User: The target is a MoaD/ThiS family protein from Moorella.

Target sequence: MRIAVRYLGPASSFSNTASDVLEFDRPVSLQQVLDTITARHNYNFTPPAWALLLEGRGVANENWAGILIEADAEITILPHLSGG

Starting minibinder sequence: MSVVEMQFLESVETLEDVVEVFRERGQNEIADEVERAVREAKRNGTRIMRASLRNMRRVLEDARERLEAQPNTEYLISIVKETLSYVNSLLRQ

Structure prediction before any mutation:
């Protein structure tokens, strides 16, 4: 199973790359994907500073830990700014 | 540099990467229009920040409308919507 990650704008400065391809031999949670990113890049992308799109759909902050990824997927990370 | 100025510059950096996503997905006309707004924002820096934000909002809104008229563009629409949300948050400040 392959998960593509794209880092937009300042996200790429923290990851030191515009993209990743992560490989897993079984279904994984979104949190496990984020933990892998943290281990690879030594930076933890968390809400609310960052927005995450899974297959082009926004993931609510409270759901980051609970979503199971069961097939090839694309994740996009970009900066988020809640209303002031 | 203020927090708002830094956030503005980050929004320009984000849109610059969004231009490349548009090109990868074959949306070259939209990419050209967004890129023009990005280049103007970079040229002006923070001097006319709110005018640059309004221009970026305008091109992103036009991009959304054009993408909504096409099939299979949900990914690009989501990126545009998230980027618009960021720009609009800055304009409310």
């Amino acid at each position: 199973m392959r998960i593509a990650v794209r880092y937009l704008g300042p996200a790429s400065s923290f990851s030191n790359t515009a993209s990743d391809v992560l490989e897993f031999d079984r279904p994984v949670s979104l949190q496990q994907v984020l933990d892998t990113i943290t281990a690879r890049h030594n930076y933890n992308f968390t809400p609310p500073a960052w927005a995450l799109l899974l297959e082009g759909r926004g993931v609510a902050n409270e759901n980051w830990a609970g979503i199971l990824i069961e097939a090839d997927a694309e994740i996009t990370i970009l900066p988020h700014l809640s209303g002031g | 540099m203020s927090v708002v100025e830094m956030q503005f510059l980050e929004s320009v950096e984000t849109l610059e990467d969004v231009v490349e996503v548009f090109r990868e997905r074959g949306q070259n006309e939209i990419a050209d229009e967004v890129e023009r707004a990005v280049r103007e924002a970079k040229r002006n820096g923070t001097r006319i920040m709110r005018a640059s934000l309004r221009n970026m909002r305008r091109v992103l809104e036009d991009a959304r409308e054009r993408l909504e008229a096409q099939p299979n563009t949900e990914y690009l629409i989501s990126i545009v919507k998230e980027t618009l949300s960021y720009v609009n948050s800055l304009l409310r400040q």

Advisor: All structures and binding effects described here are computed predictions, not laboratory measurements.

User: What happens with Thr14→Ser and Arg92→Tyr together in the binder?

Advisor: The pair is predicted to weaken binding greatly. In the starting design, Thr14 on helix 1 rests against target Pro79, while Arg92 on helix 4 only grazes target Gly83. The variant cannot be placed reliably on the target, and neither substitution can be blamed alone. The starting design remains the incumbent, the best so far.

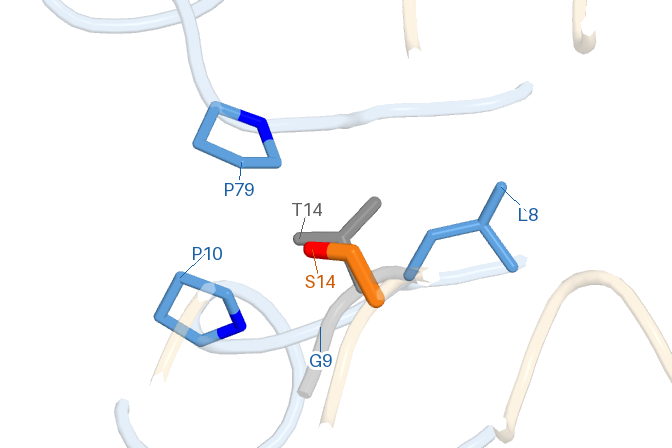
Binder Thr14→Ser, with the old side chain gray, the new one orange, and target Leu8, Gly9, Pro10 and Pro79 blue. Throughout, dashed lines are the polar contacts of just the one model drawn; the text goes by what most predictions agree on, which may be fewer bonds.

User: What about Arg92→Lys alone?

Advisor: Predicted binding is essentially unchanged. Lysine keeps the positive charge but trades the glancing touch on target Gly83 for no lasting contact, suggesting that this touch matters little. The incumbent stays.

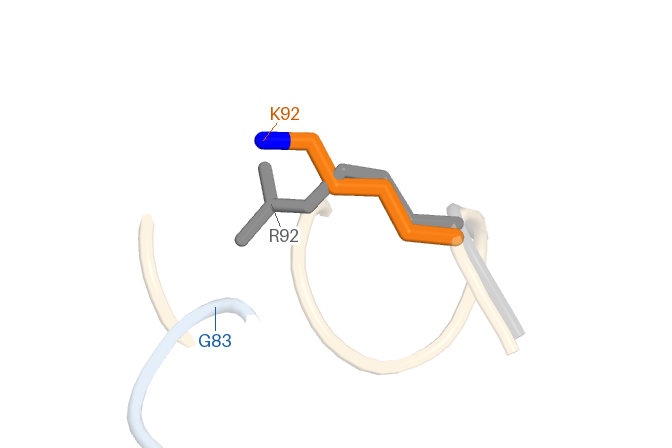
Binder Arg92→Lys, shown with target Gly83.

User: And Tyr75→Leu?

Advisor: This substitution is predicted to strengthen binding. On helix 4, tyrosine hydrogen-bonds to target Thr76, whereas leucine lies against target Gly56. A smaller side chain may fit better beside this loop, where glycine leaves the backbone accessible. Leu75 is carried forward in the new incumbent.

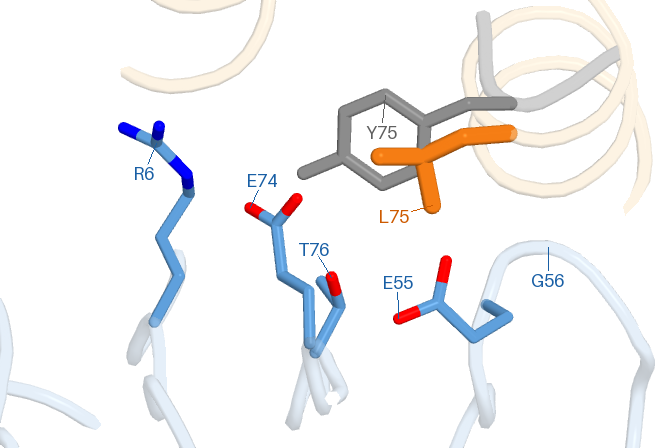
Binder Tyr75→Leu, shown with target Glu55, Gly56, Glu74 and Thr76.

User: How does Thr14→His fare?

Advisor: It is predicted to weaken binding sharply, so the incumbent keeps Thr14. Threonine sits against target Pro79, but with histidine no dependable bound arrangement emerges. The site may need threonine's particular small, branched shape, which neither histidine nor the earlier serine supplies.

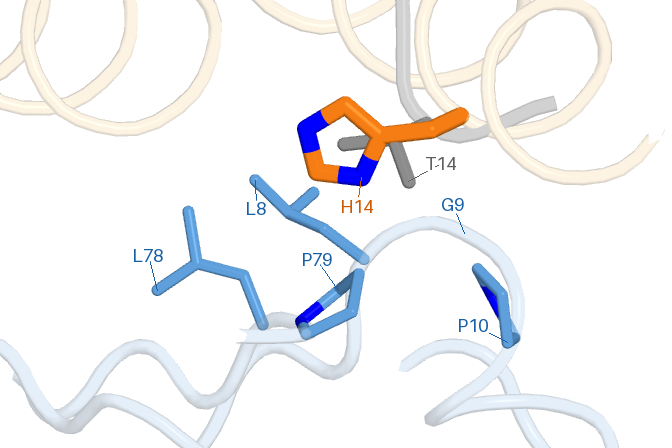
Binder Thr14→His, shown with target Leu8, Pro10, Leu78 and Pro79.

User: What does Leu90→Pro do?

Advisor: The prediction is much weaker binding. Leu90 on helix 4 touches target Leu81, and proline loses that contact. Binder Thr14, Ser78 and Ser89 also stop packing against target Pro79, Gly56 and Leu81, respectively, although binder Glu74 gains contact with target Arg57. Proline lacks the backbone hydrogen-bond donor a helix uses, so distortion could explain these scattered changes. Leu90 stays.

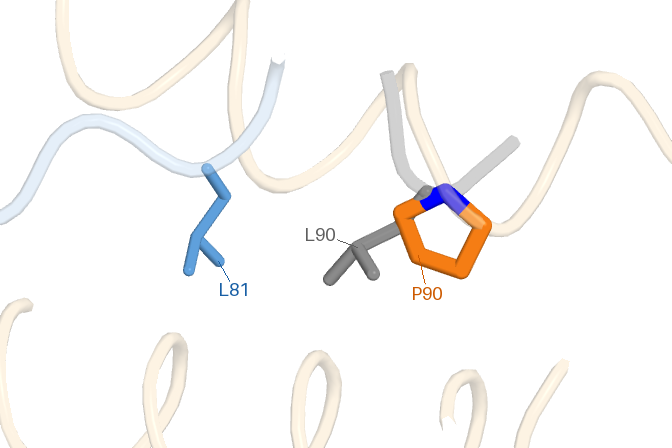
Binder Leu90→Pro, shown with target Leu81.

User: What about Asp17→Ile?

Advisor: This is predicted to weaken binding severely. Asp17 on helix 1 meets target Leu8 and hydrogen-bonds to the backbone of target Gly9. Isoleucine's side chain cannot form that bond, which may be why the variant has no trustworthy placement. The incumbent is retained.

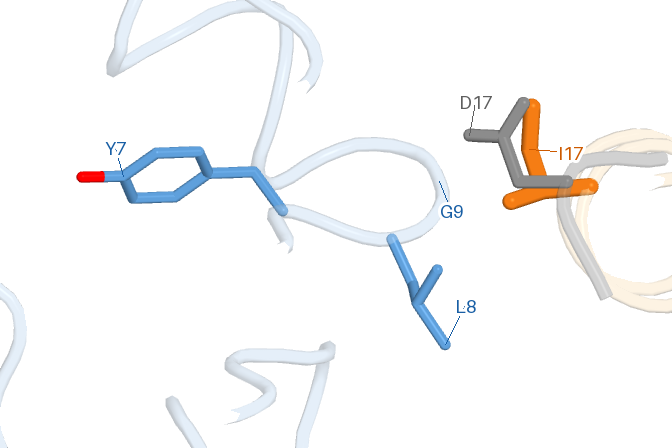
Binder Asp17→Ile, shown with target Tyr7, Leu8 and Gly9.

User: And Glu10→Lys with Glu24→Lys?

Advisor: Together they are predicted to weaken binding greatly, and neither is kept. On the incumbent's helix 1, Glu10 leans on target Pro10 and Glu24 forms a salt bridge with target Arg6. With both charges reversed, the binder's position is uncertain. Repulsion between Lys24 and target Arg6 is plausible, but this variant does not separate the two substitutions.

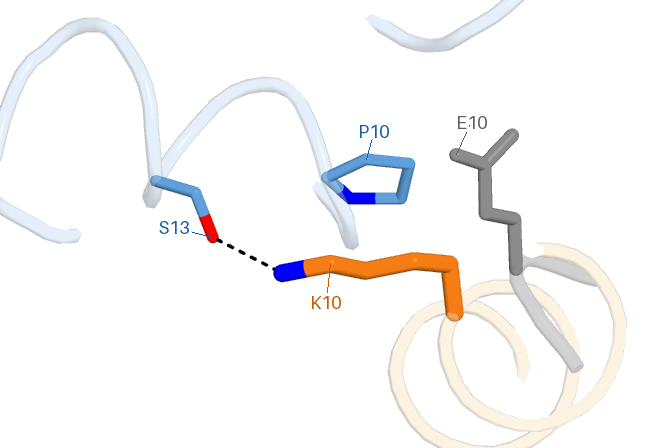
Binder Glu10→Lys, shown with target Pro10 and Ser13.

User: How about Glu20→Asp with Ser89→Ala?

Advisor: Modelled binding stays about level. Binder position 20 makes no persistent target contact with either acid. On helix 4, alanine touches target Leu81 as serine does, so the hydroxyl appears dispensable. The incumbent stands.

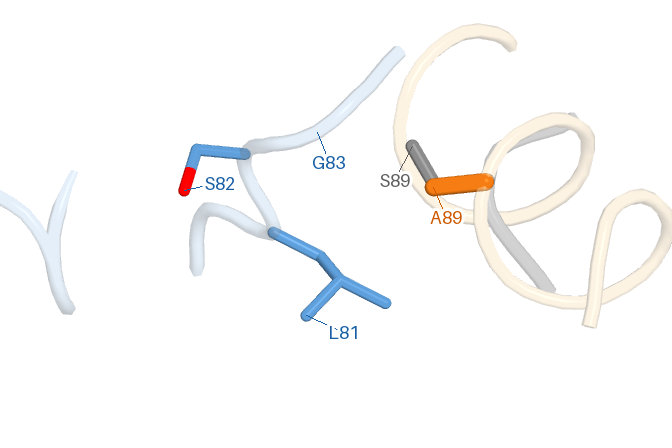
Binder Ser89→Ala, shown with target Leu81, Ser82 and Gly83.

User: What comes of Leu75→Asn?

Advisor: It is predicted to leave binding much as it is. Asparagine keeps the contact with target Gly56, adds one with target Glu55, and hydrogen-bonds to the target's Gly56 backbone and Glu74. Meanwhile, binder Ser78 loses contact with target Leu53. The new bonds may only repay that loss and the cost of shedding water. Leu75 remains, though the position evidently tolerates a polar side chain of similar size.

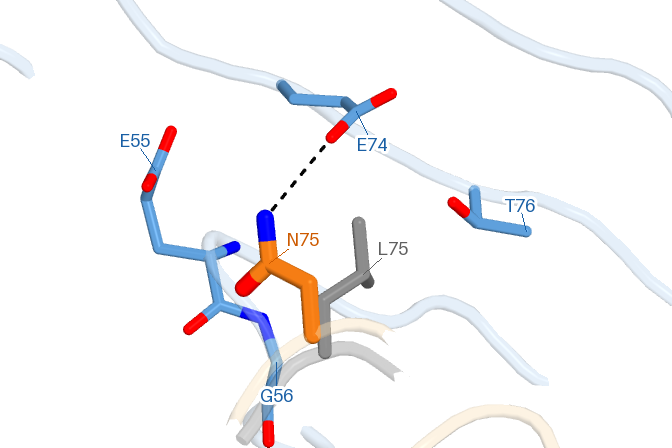
Binder Leu75→Asn, shown with target Glu55, Gly56, Glu74 and Thr76.

User: And Tyr86→Gln?

Advisor: This substitution is predicted to weaken binding. Tyr86 on helix 4 spans target Pro79, His80 and Leu81. Glutamine still touches Leu81 and hydrogen-bonds to the Pro79 backbone, but no longer engages His80, and binder Ser78 stops packing against target Gly56. Reduced coverage of these loops may explain the decline. The incumbent keeps tyrosine.

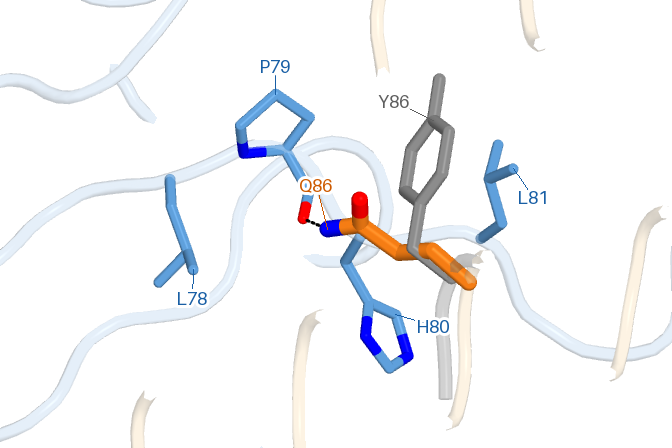
Binder Tyr86→Gln, shown with target Leu78, Pro79, His80 and Leu81.

User: What about Glu13→Gln with Tyr86→Ile?

Advisor: Weaker binding is predicted, so neither is carried forward. On helix 1, Gln13 preserves glutamate's contacts with target Gly9 and Pro10, adding hydrogen bonds to the target's Gly9 backbone and Ser13. Ile86 reaches target Pro79 and Leu81 but misses His80, and binder Ser78 again loses its packing against target Gly56. The resemblance to the Gln86 variant points toward position 86, although the effect of Gln13 is not isolated.

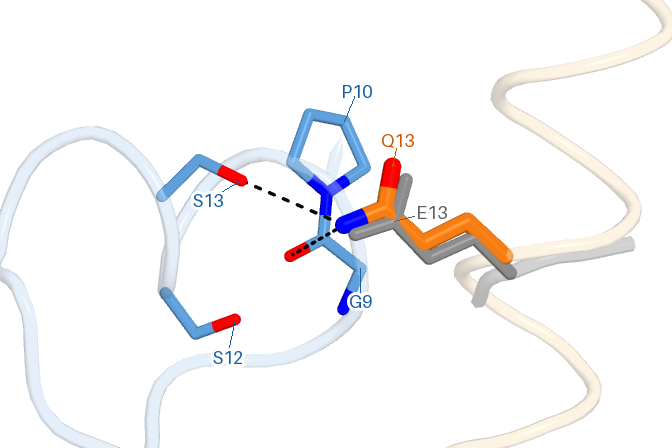
Binder Glu13→Gln, shown with target Gly9, Pro10, Ser12 and Ser13.

User: How do Glu10→Asp and Glu82→Ile fare together?

Advisor: They are predicted to strengthen binding, and both enter the incumbent. Asp10 maintains the contact with target Pro10. On helix 4, Glu82 lies against target Ala51 and Leu78 and hydrogen-bonds to His80. Isoleucine gives up that bond and covers target Ala51, Leu53 and Leu78, while binder Ser78 loses its packing against target Gly56. A branched hydrocarbon plausibly suits this nonpolar strand surface better than a charge does, but the credit belongs to the pair.

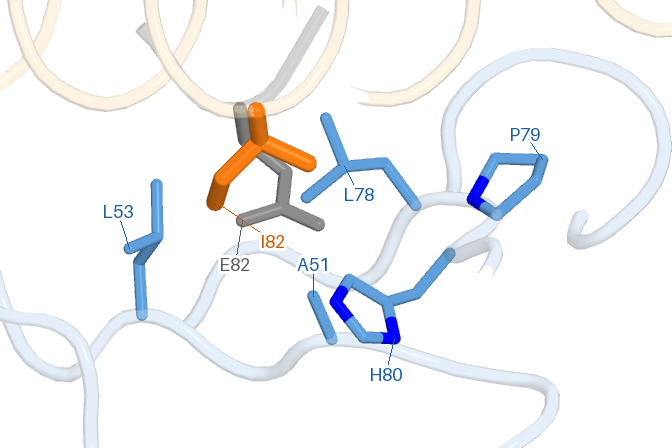
Binder Glu82→Ile, shown with target Ala51, Leu53, Leu78 and His80.

User: What does Glu74→Arg in the binder do?

Advisor: It is predicted to strengthen binding. Glutamate at this helix 4 position touches target Gly56. Arginine rests against both target Gly56 and Arg57 and hydrogen-bonds to the backbone of target Glu55. Broader loop contact, or removal of a negative charge near Glu55, may outweigh bringing two arginines close together. This variant becomes the incumbent.

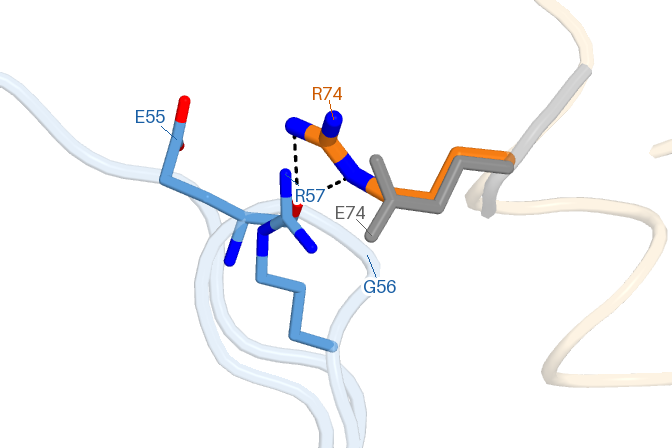
Binder Glu74→Arg, shown with target Glu55, Gly56 and Arg57.

User: And Val21→Trp?

Advisor: A large loss of binding is predicted. Val21 on helix 1 sits against target Arg6, and the tryptophan variant yields no reliable complex. Its bulky rings probably cannot fit where valine meets the target strand. Val21 stays.

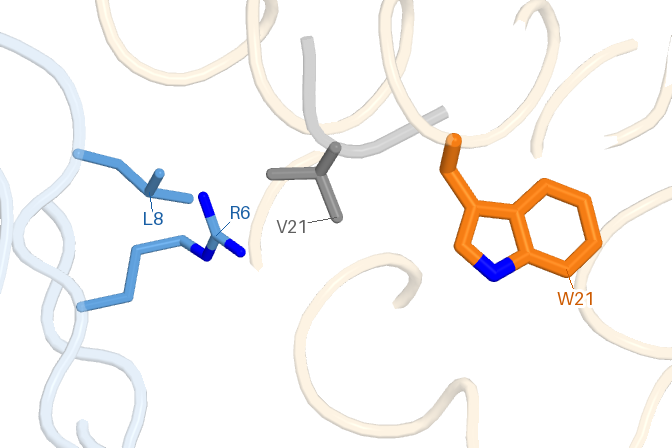
Binder Val21→Trp, overlaid on the incumbent's pose, with target Arg6 and Leu8.

User: What about Arg74→Leu?

Advisor: Expected binding hardly moves, and the incumbent keeps Arg74. Leucine preserves the contacts with target Gly56 and Arg57, dropping both the hydrogen bond to target Glu55 and the like-charge pairing with Arg57. This suggests that covering the loop without an acidic side chain matters more than having a positive one.

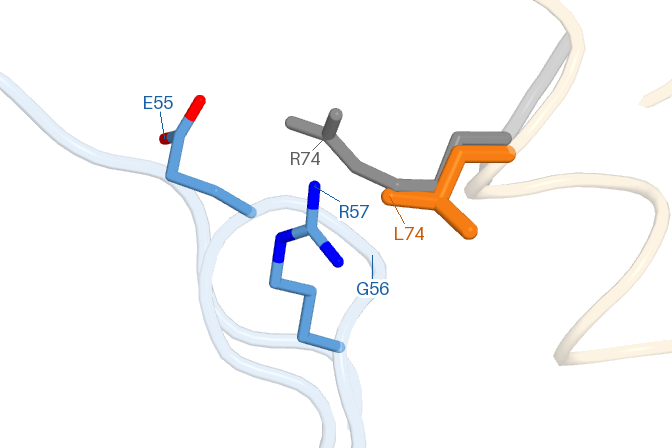
Binder Arg74→Leu, shown with target Glu55, Gly56 and Arg57.

User: How does Tyr86→Asp fare?

Advisor: Binding is predicted to remain about the same. Aspartate gives up tyrosine's contact with target Pro79 but touches target His80 and Leu81, hydrogen-bonding to His80 and the Leu81 backbone. Binder Thr14 and Ile82 gain contacts with target Leu78 and His80, respectively, while binder Ser89 loses target Leu81. Engaging His80 may be what separates tyrosine and aspartate from glutamine and isoleucine, though the surrounding binder also differs now. Tyr86 remains.

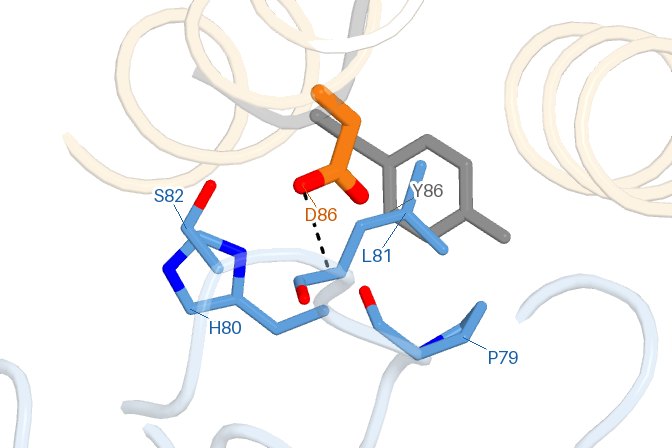
Binder Tyr86→Asp, shown with target Pro79, His80, Leu81 and Ser82.

User: Which design is best overall?

Advisor: The incumbent carrying Glu10→Asp, Glu74→Arg, Tyr75→Leu and Glu82→Ile ranks highest. It is predicted to bind far more strongly than the starting design, with a confidently modelled interface.

Final sequence: MSVVEMQFLDSVETLEDVVEVFRERGQNEIADEVERAVREAKRNGTRIMRASLRNMRRVLEDARERLEAQPNTRLLISIVKITLSYVNSLLRQ

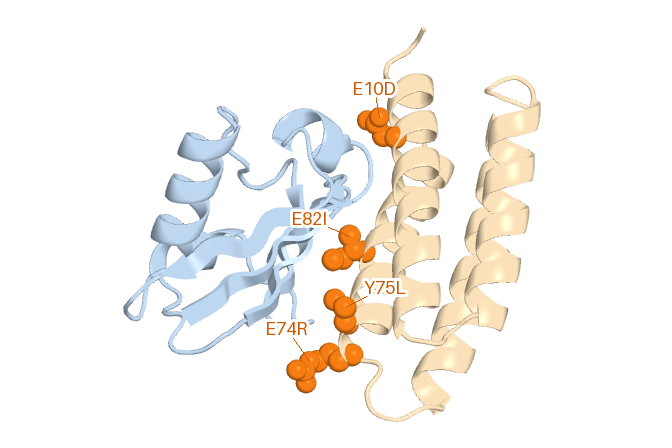
The whole final complex, with the target pale blue, the binder pale orange, and side chains that differ from the start as orange spheres.

User: What does this target want from a binder?

Advisor: The predictions favor an interface carried by helices 1 and 4. On helix 1, they favor threonine at 14 against target Pro79, aspartate at 17 bonding to the target's Gly9 backbone, and a compact valine at 21 beside target Arg6. Binder Glu24 and Arg25 supply complementary charges for target Arg6 and Glu74, while binder Asp10 and Glu13 cover target Pro10.

On helix 4, they favor arginine or leucine over glutamate at 74, and leucine or asparagine over tyrosine at 75, both beside target Gly56. Nonpolar Ile82, favored together with Asp10, covers target Ala51, Leu53 and Leu78, and binder Ile79 meets target Leu8. Position 86 does best with a side chain that engages target His80, as tyrosine and aspartate do. Binder Gln7, Ser89 and Leu90 gather around target Leu81.

The predictions argue against bulky rings at 14 or 21, a hydrocarbon replacing Asp17, lysines at both 10 and 24, proline at 90, and side chains at 86 that let go of target His80.